Researcher: The target is a HigA family addiction module antidote protein from Coriobacteriia.

Target sequence: MGISQYRLAKAIHKPQSAISDIVHGRRAITTEMAWLLSQALGTTPQFWLNLETTYQLKTFDTTAMPQVVAL

Starting nanobody, numbered sequentially along the chain: QVQLQESGGGLVQAGGSLRLSCAASGNIPSDEPMGWYRQAPGKEREFVAAIFRGGILLYADSVKGRFTISRDNAKNTVYLQMNSLKPEDTAVYYCASDSSPYWGQGTQVTVSS

A model of the two together, with the target as the first chain:
């Protein structure tokens, strides 16, 4: 049995567009949203924040960054 | 620390099926939240499906009715059965769990028309 994005949005008191944007990667997962999702779905808030952080690190473009020499 | 290993990807024609596996090593809680995400080149990551505490399932609307997530606790493994595959499903698929801060290496799924 699965729940819909609509039911999830209602459960956390957010518009369905907020859930859709997160699902499709158009919107970053904030601390507020991570907490809300964790309460609704029985996760830690870290589950959601780690997904966001891991994505940002995997997609970070380092070619514009200065060279850093290790100390 | 929990390590995740995705497998089962490959090349398949549109309309075909694949089953992805995500094996967790180490001690994980029973009922551990686990899920699947995907990313195609040049696109943002997309949530696909997850199984949560108490067996609650969540699917992205784009895969609902075609994909099924399931769990085998005896093997510490979560599966994603992908049916009626479309070229738009082409991506690297990643597994995530509440016990691990990182995605695995991912498994490539390529759906040809």
């Amino acid at each position: 049995m699965g729940i819909s994005q609509y039911r999830l949005a209602k459960a956390i008191h957010k518009p369905q567009s907020a859930i859709s944007d997160i699902v499709h990667g158009r919107r970053a997962i904030t601390t507020e949203m991570a907490w809300l999702l964790s309460q609704a779905l029985g996760t830690t808030p870290q589950f959601w924040l780690n997904l966001e952080t891991t994505y940002q690190l995997k997609t970070f473009d380092t070619t514009a960054m200065p060279q850093v020499v290790a100390l | 620390q929990v390590q995740l290993q995705e497998s089962g990807g490959g090349l398949v024609q549109a309309g075909g099926s694949l089953r992805l596996s995500c094996a967790a090593s180490g001690n994980i809680p029973s009922d551990e939240p686990m899920g699947w995400y995907r990313q195609a080149p040049g696109k943002e990551r997309e949530f696909v499906a997850a199984i949560f505490r108490g067996g609650i399932l969540l699917y992205a609307d784009s895969v609902k009715g075609r994909f099924t997530i399931s769990r085998d606790n005896a093997k510490n493994t979560v599966y994603l059965q992908m049916n009626s595959l479309k070229p738009e499903d082409t991506a690297v698929y990643y597994c995530a769990s509440d016990s691990s801060p990182y995605w695995g290496q991912g498994t490539q799924v390529t759906v040809s028309s």

Modeller: All structures and binding effects here are predictions from computer-generated interfaces, not measurements.

Researcher: The first step pairs Y59R in the binder's CDR2 with S97Y in CDR3. How does it fare?

Modeller: The variant is expected to be a weaker binder, so the starting design remains the current lead. Binder Y59 only grazes target I3 and Q5, as S97 does target F47. The variant has no reliable pose, so the contacts cannot show whether the added charge or the added bulk is responsible.

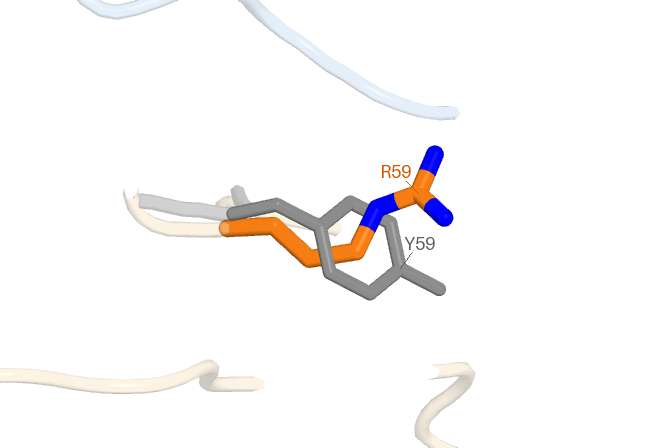
Close-up of Y59R, with the old side chain gray and the new one orange; target residues, blue in these views, are too distant to appear here. Here and below, any dashes link polar atoms that lie close in one sampled model; a bond that most other predictions lack is treated as absent in the text.

Researcher: What about L58R in CDR2 with P101H in CDR3?

Modeller: That pair is computed to be unfavorable. Binder L58 rests against target I3 and L8, while the backbone of P101 hydrogen-bonds to target T54. A charged arginine may suit those nonpolar neighbors poorly, but the new complex is uncertain and either swap could be at fault.

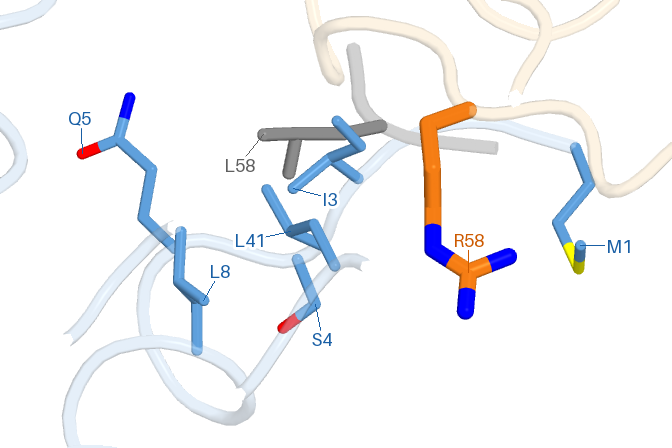
L58R is shown with target M1, I3, S4, Q5, L8 and L41.

Researcher: And Y59F alone?

Modeller: Predicted binding is essentially unchanged, and the current lead keeps Y59. Without the hydroxyl, a faint contact with target I3 and Q5 becomes a faint contact with Q5 alone. The hydroxyl seems to contribute little at this edge of the interface.

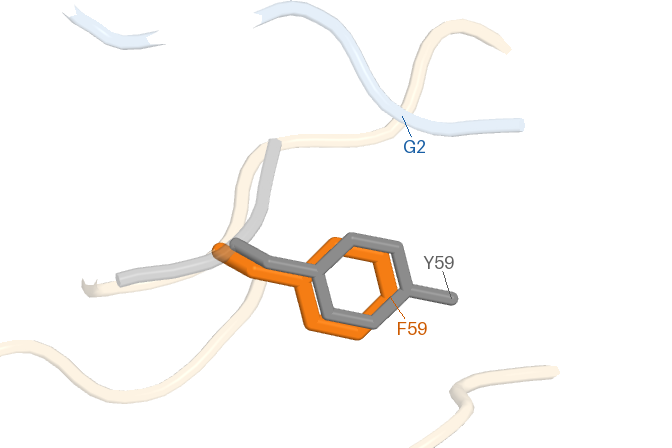
Y59F is shown near target G2.

Researcher: The next step makes both its swaps in CDR3, S97N and P101V.

Modeller: A weaker binder is expected. Asparagine enlarges a side chain that lightly brushes target F47, and valine replaces the proline whose backbone bonds to target T54. Losing proline's rigidity might loosen the loop, though that is a guess without a dependable pose for the variant.

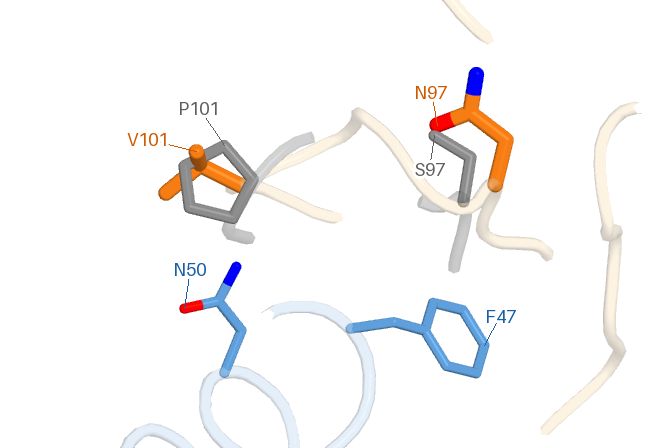
The P101V and S97N swaps appear with target F47 and N50.

Researcher: What does F52D do in CDR2?

Modeller: It is computed to be unfavorable. Binder F52 sits against target L41, T43 and W48, a largely nonpolar patch. The aspartate variant cannot be placed with confidence, but a short, charged side chain would probably cover less of that patch and be costly to bury.

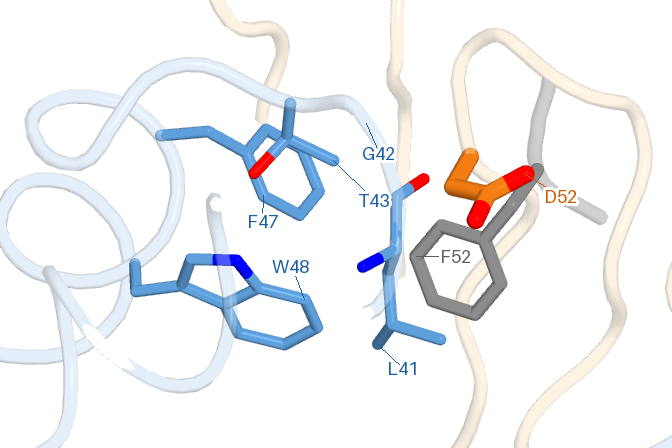
F52D is shown among target L41, G42, T43, F47 and W48.

Researcher: How about F52L at the same position?

Modeller: This too is expected to be a weaker binder, so F52 stays. No trustworthy pose shows how leucine meets target L41, T43 and W48. Since leucine is also nonpolar, the result suggests that the size or flat shape of the phenyl ring matters as well as its hydrophobicity.

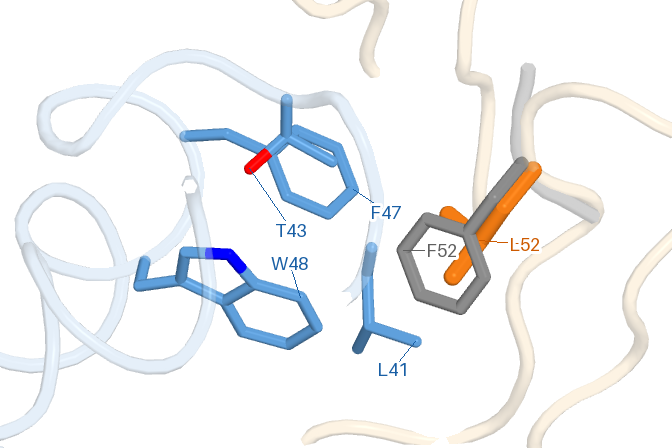
F52L is shown with target L41, T43, F47 and W48.

Researcher: Next come L57Y in CDR2 and S97A in CDR3.

Modeller: Together they are computed to be favorable, and both enter the current lead. Binder L57 lies against target M1 and forms a backbone-to-backbone hydrogen bond with I3. Y57 keeps these, adds a backbone bond to target M1 and also packs against G2. A97, like the serine, hardly reaches target F47.

Elsewhere, binder G55 gains a backbone bond to target M1, binder L58 meets target S4, and binder D61 meets target Q5. The broad tyrosine ring may help seat CDR2 along the target's N-terminus, although this step cannot separate the two swaps.

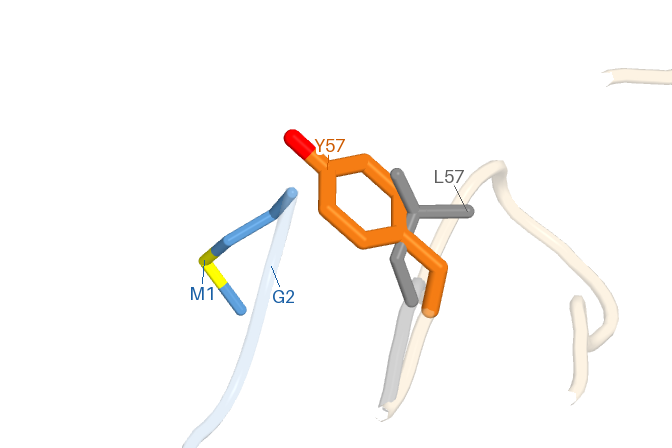
L57Y is shown beside target M1 and G2.

Researcher: On that background, what happens with F52L and G55A, both in CDR2?

Modeller: The result is expected to be a much weaker binder. It gives up the ring against target L41, T43 and W48, and alters the glycine whose backbone bonds to target M1. Alanine might resist a backbone shape that glycine allows, but the pose is unresolved and its share of the loss is unknown.

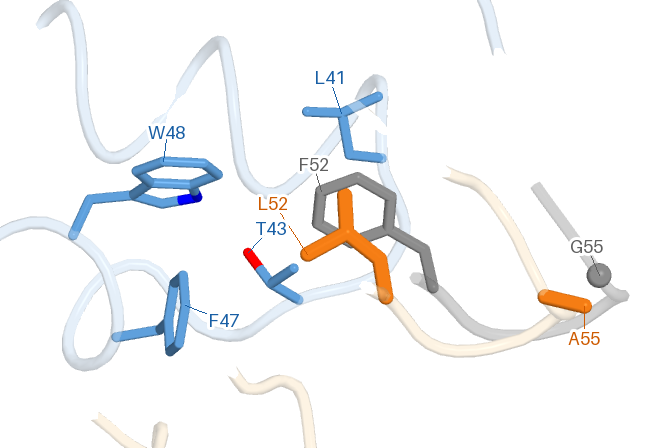
The F52L and G55A swaps appear with target L41, T43, F47 and W48.

Researcher: And I56W, in the same loop?

Modeller: That swap is computed to be unfavorable and is dropped. Binder I56 contacts target I3, whereas tryptophan reaches both I3 and M1. However, binder D61 loses its packing and its backbone hydrogen bond with target Q5. The bulky ring may shift the neighboring structure, gaining a local contact at a cost farther away.

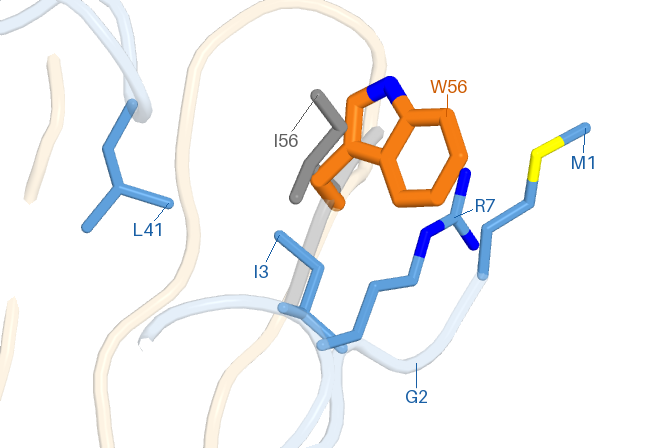
I56W is shown with target M1, G2, I3, R7 and L41.

Researcher: What comes of P33Q in CDR1 together with F52Y?

Modeller: A far weaker binder is expected. In the current lead, binder P33 and F52 both touch target T43, and F52 also meets L41 and W48. Each swap brings a polar group to this patch, which may have no room or bonding partner for it. With no reliable pose, neither can be singled out.

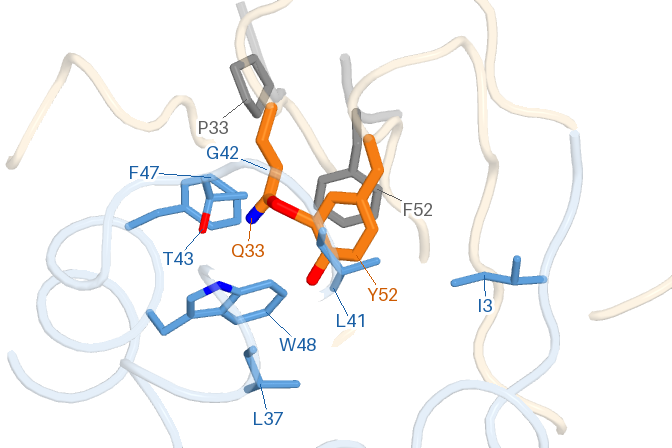
F52Y and P33Q are laid onto the earlier design's pose, with target I3, L37, L41, G42, T43, F47 and W48.

Researcher: How does G35L in CDR1 turn out?

Modeller: It is expected to give a stronger binder and is carried forward. Glycine has no side chain and makes no lasting target contact here, while leucine packs against target F47, W48 and L51. It plausibly fills an empty space beside these hydrophobic helix residues.

Other contacts shift too. Binder R45 trades a hydrogen bond to the backbone of target I22 for one to that of L51. Packing is lost between binder D61 and target Q5, and between binder Y94 and target K58, but the gains apparently outweigh this.

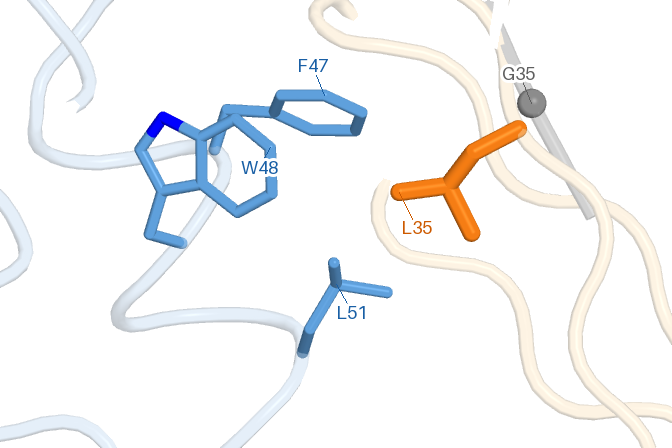
G35L is shown with target F47, W48 and L51.

Researcher: Back in CDR2, what about I56T with L58F?

Modeller: The combination is computed to be favorable and becomes the current lead. The smaller, more polar T56 keeps isoleucine's contact with target I3. Binder L58 by now lies against target I3, S4 and Q5, whereas F58 meets Q5 and V23.

The binder's own F47, in the framework, gains packing against target I22, I29 and L51. Meanwhile binder L35 loses target L51, and G55 loses its bond to target M1. Closer framework packing may explain the gain, but neither swap can be credited alone.

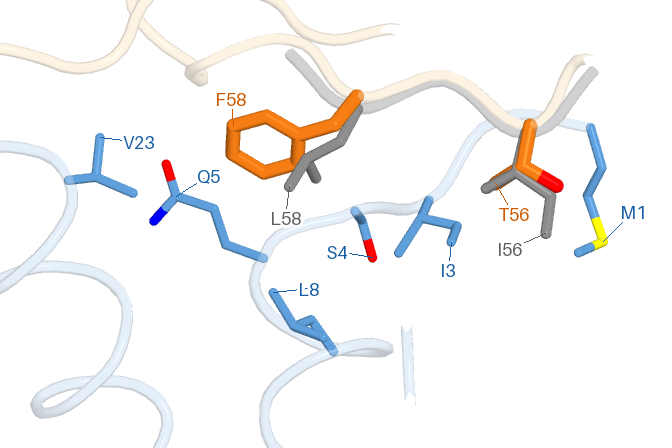
The L58F and I56T swaps appear with target M1, I3, S4, Q5, L8 and V23.

Researcher: The next step applies L35G and Y57L, restoring the starting residues there.

Modeller: That is computed to be strongly unfavorable, so L35 and Y57 stay. Glycine gives up the packing against target F47 and W48. Leucine at 57 retains the backbone bond to target I3 but loses the bond to M1 and the packing against M1 and G2.

Binder F47 also lets go of target I22 and I29, and R45 loses its bond to target L51. A hydrogen bond from binder E46 to target H24 and contact between binder F58 and target I3 do not compensate. L35 and Y57 appear valuable at least as a pair.

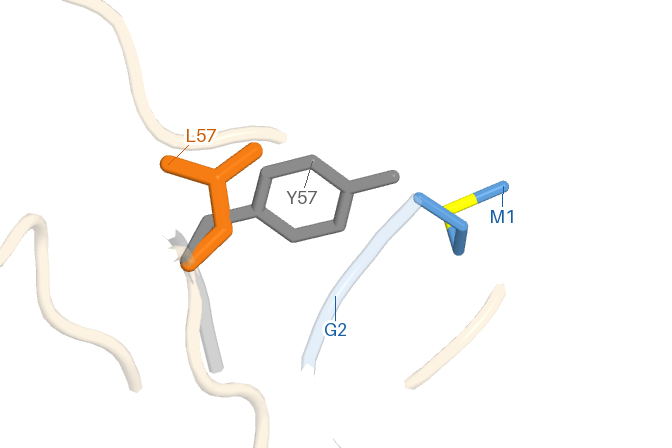
Y57L is shown beside target M1 and G2.

Researcher: What about Y57W in CDR2 with D98L in CDR3?

Modeller: This variant is expected to be a much weaker binder. Binder D98 nestles against target T43, T44 and F47, and hydrogen-bonds to both the backbone and side chain of T44. Leucine's side chain cannot make those bonds, and tryptophan may fit target M1 and G2 differently from tyrosine. The pose is too uncertain to confirm either explanation.

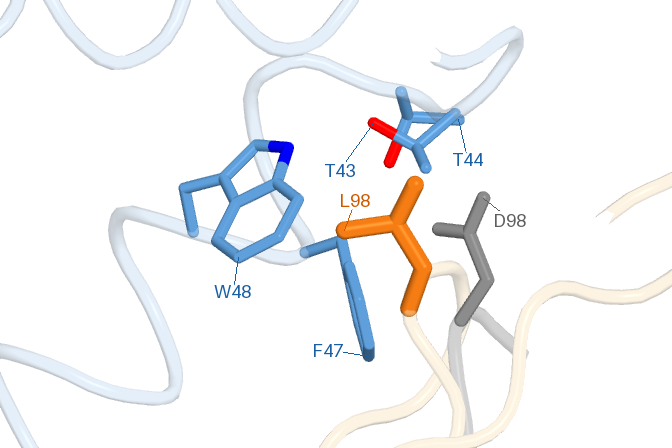
D98L is laid onto the earlier design's pose, with target T43, T44, F47 and W48.

Researcher: And P33L by itself in CDR1?

Modeller: It is computed to be highly unfavorable. Binder P33 rests on target T43, and no convincing placement emerges with leucine. Proline's compact ring may fit a tight spot or hold the loop in shape, which would also be consistent with the earlier pair containing P33Q.

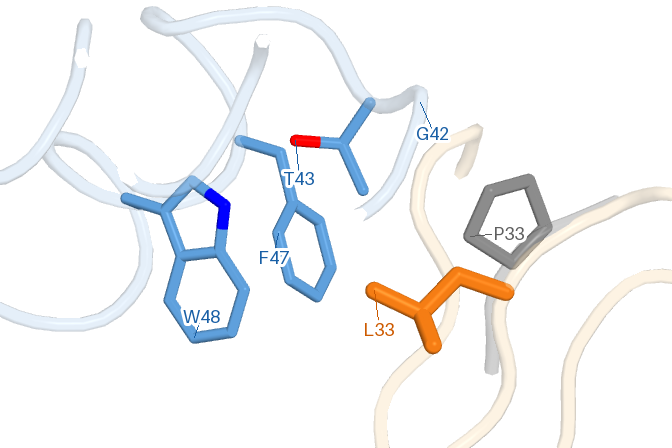
P33L is shown with target G42, T43, F47 and W48.

Researcher: How does D98G fare in CDR3?

Modeller: A much weaker binder is expected. Glycine only skims target F47, losing aspartate's packing and its hydrogen bonds to target T44. Binder R45 and R53 also lose their bonds to the backbones of target L51 and G42, respectively. D98 therefore looks like a polar anchor that steadies contacts beyond its own.

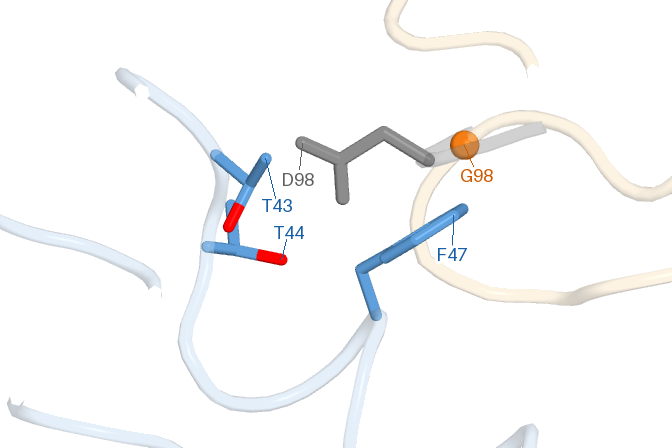
D98G is shown with target T43, T44 and F47.

Researcher: What if F52L is combined with D98L?

Modeller: The pair is computed to be very unfavorable, leaving the current lead in place. It removes both the ring against target L41, T43 and W48 and the carboxylate that bonds to target T44. The new contacts cannot be reliably assigned, but leucine probably reproduces neither role.

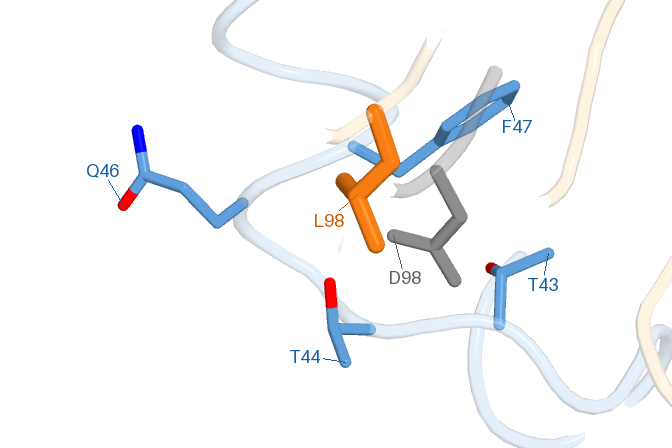
D98L is shown with target T43, T44, Q46 and F47.

Researcher: And L35N in CDR1?

Modeller: It is expected to make a far weaker binder. Binder L35 touches target F47 and W48, while asparagine keeps only F47. The binder's F47 also loses target I22 and I29, and R45 loses its bond to target L51. Asparagine is close to leucine in size but polar, so this result and those with glycine suggest that the site needs nonpolar bulk.

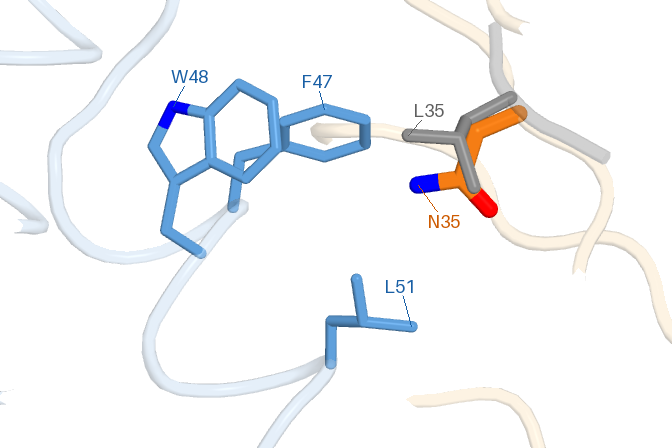
L35N is shown with target F47, W48 and L51.

Researcher: Which design is best overall?

Modeller: The one carrying G35L, I56T, L57Y, L58F and S97A. It is expected to be a much stronger binder than the starting design, and its interface is predicted with moderate confidence.

Final sequence: QVQLQESGGGLVQAGGSLRLSCAASGNIPSDEPMLWYRQAPGKEREFVAAIFRGGTYFYADSVKGRFTISRDNAKNTVYLQMNSLKPEDTAVYYCAADSSPYWGQGTQVTVSS

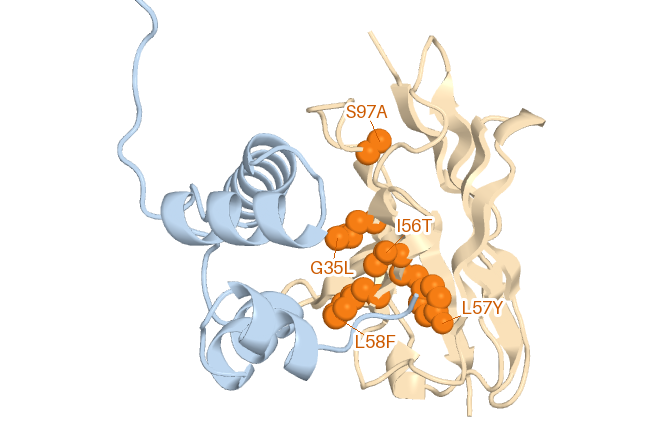
The whole final complex shows the target in pale blue and the binder in pale orange, with side chains that differ from the start as orange spheres.

Researcher: What does this target want from a binder?

Modeller: The predictions favor nonpolar cover for the patch around target L41, T43, F47 and W48, supplied by leucine at binder position 35, phenylalanine at 52 and proline at 33. Beside it, they favor aspartate at 98, hydrogen-bonded to target T44.

Along the target's N-terminus, they favor backbone pairing with CDR2, aromatic residues at binder positions 57 and 58, and a modest side chain at 56, though those gains come from paired swaps. The modelled interface also relies on the framework, which no swap probes: binder F47 lies against target I22, V23, I29 and L51, binder R45 forms a salt bridge with target E52, and binder W103 meets target T54 and K58.

On the binder, the predictions argue against glycine or asparagine at 35, aspartate or leucine at 52, leucine at 33, tryptophan at 56, and giving up the hydrogen-bonding side chain at 98.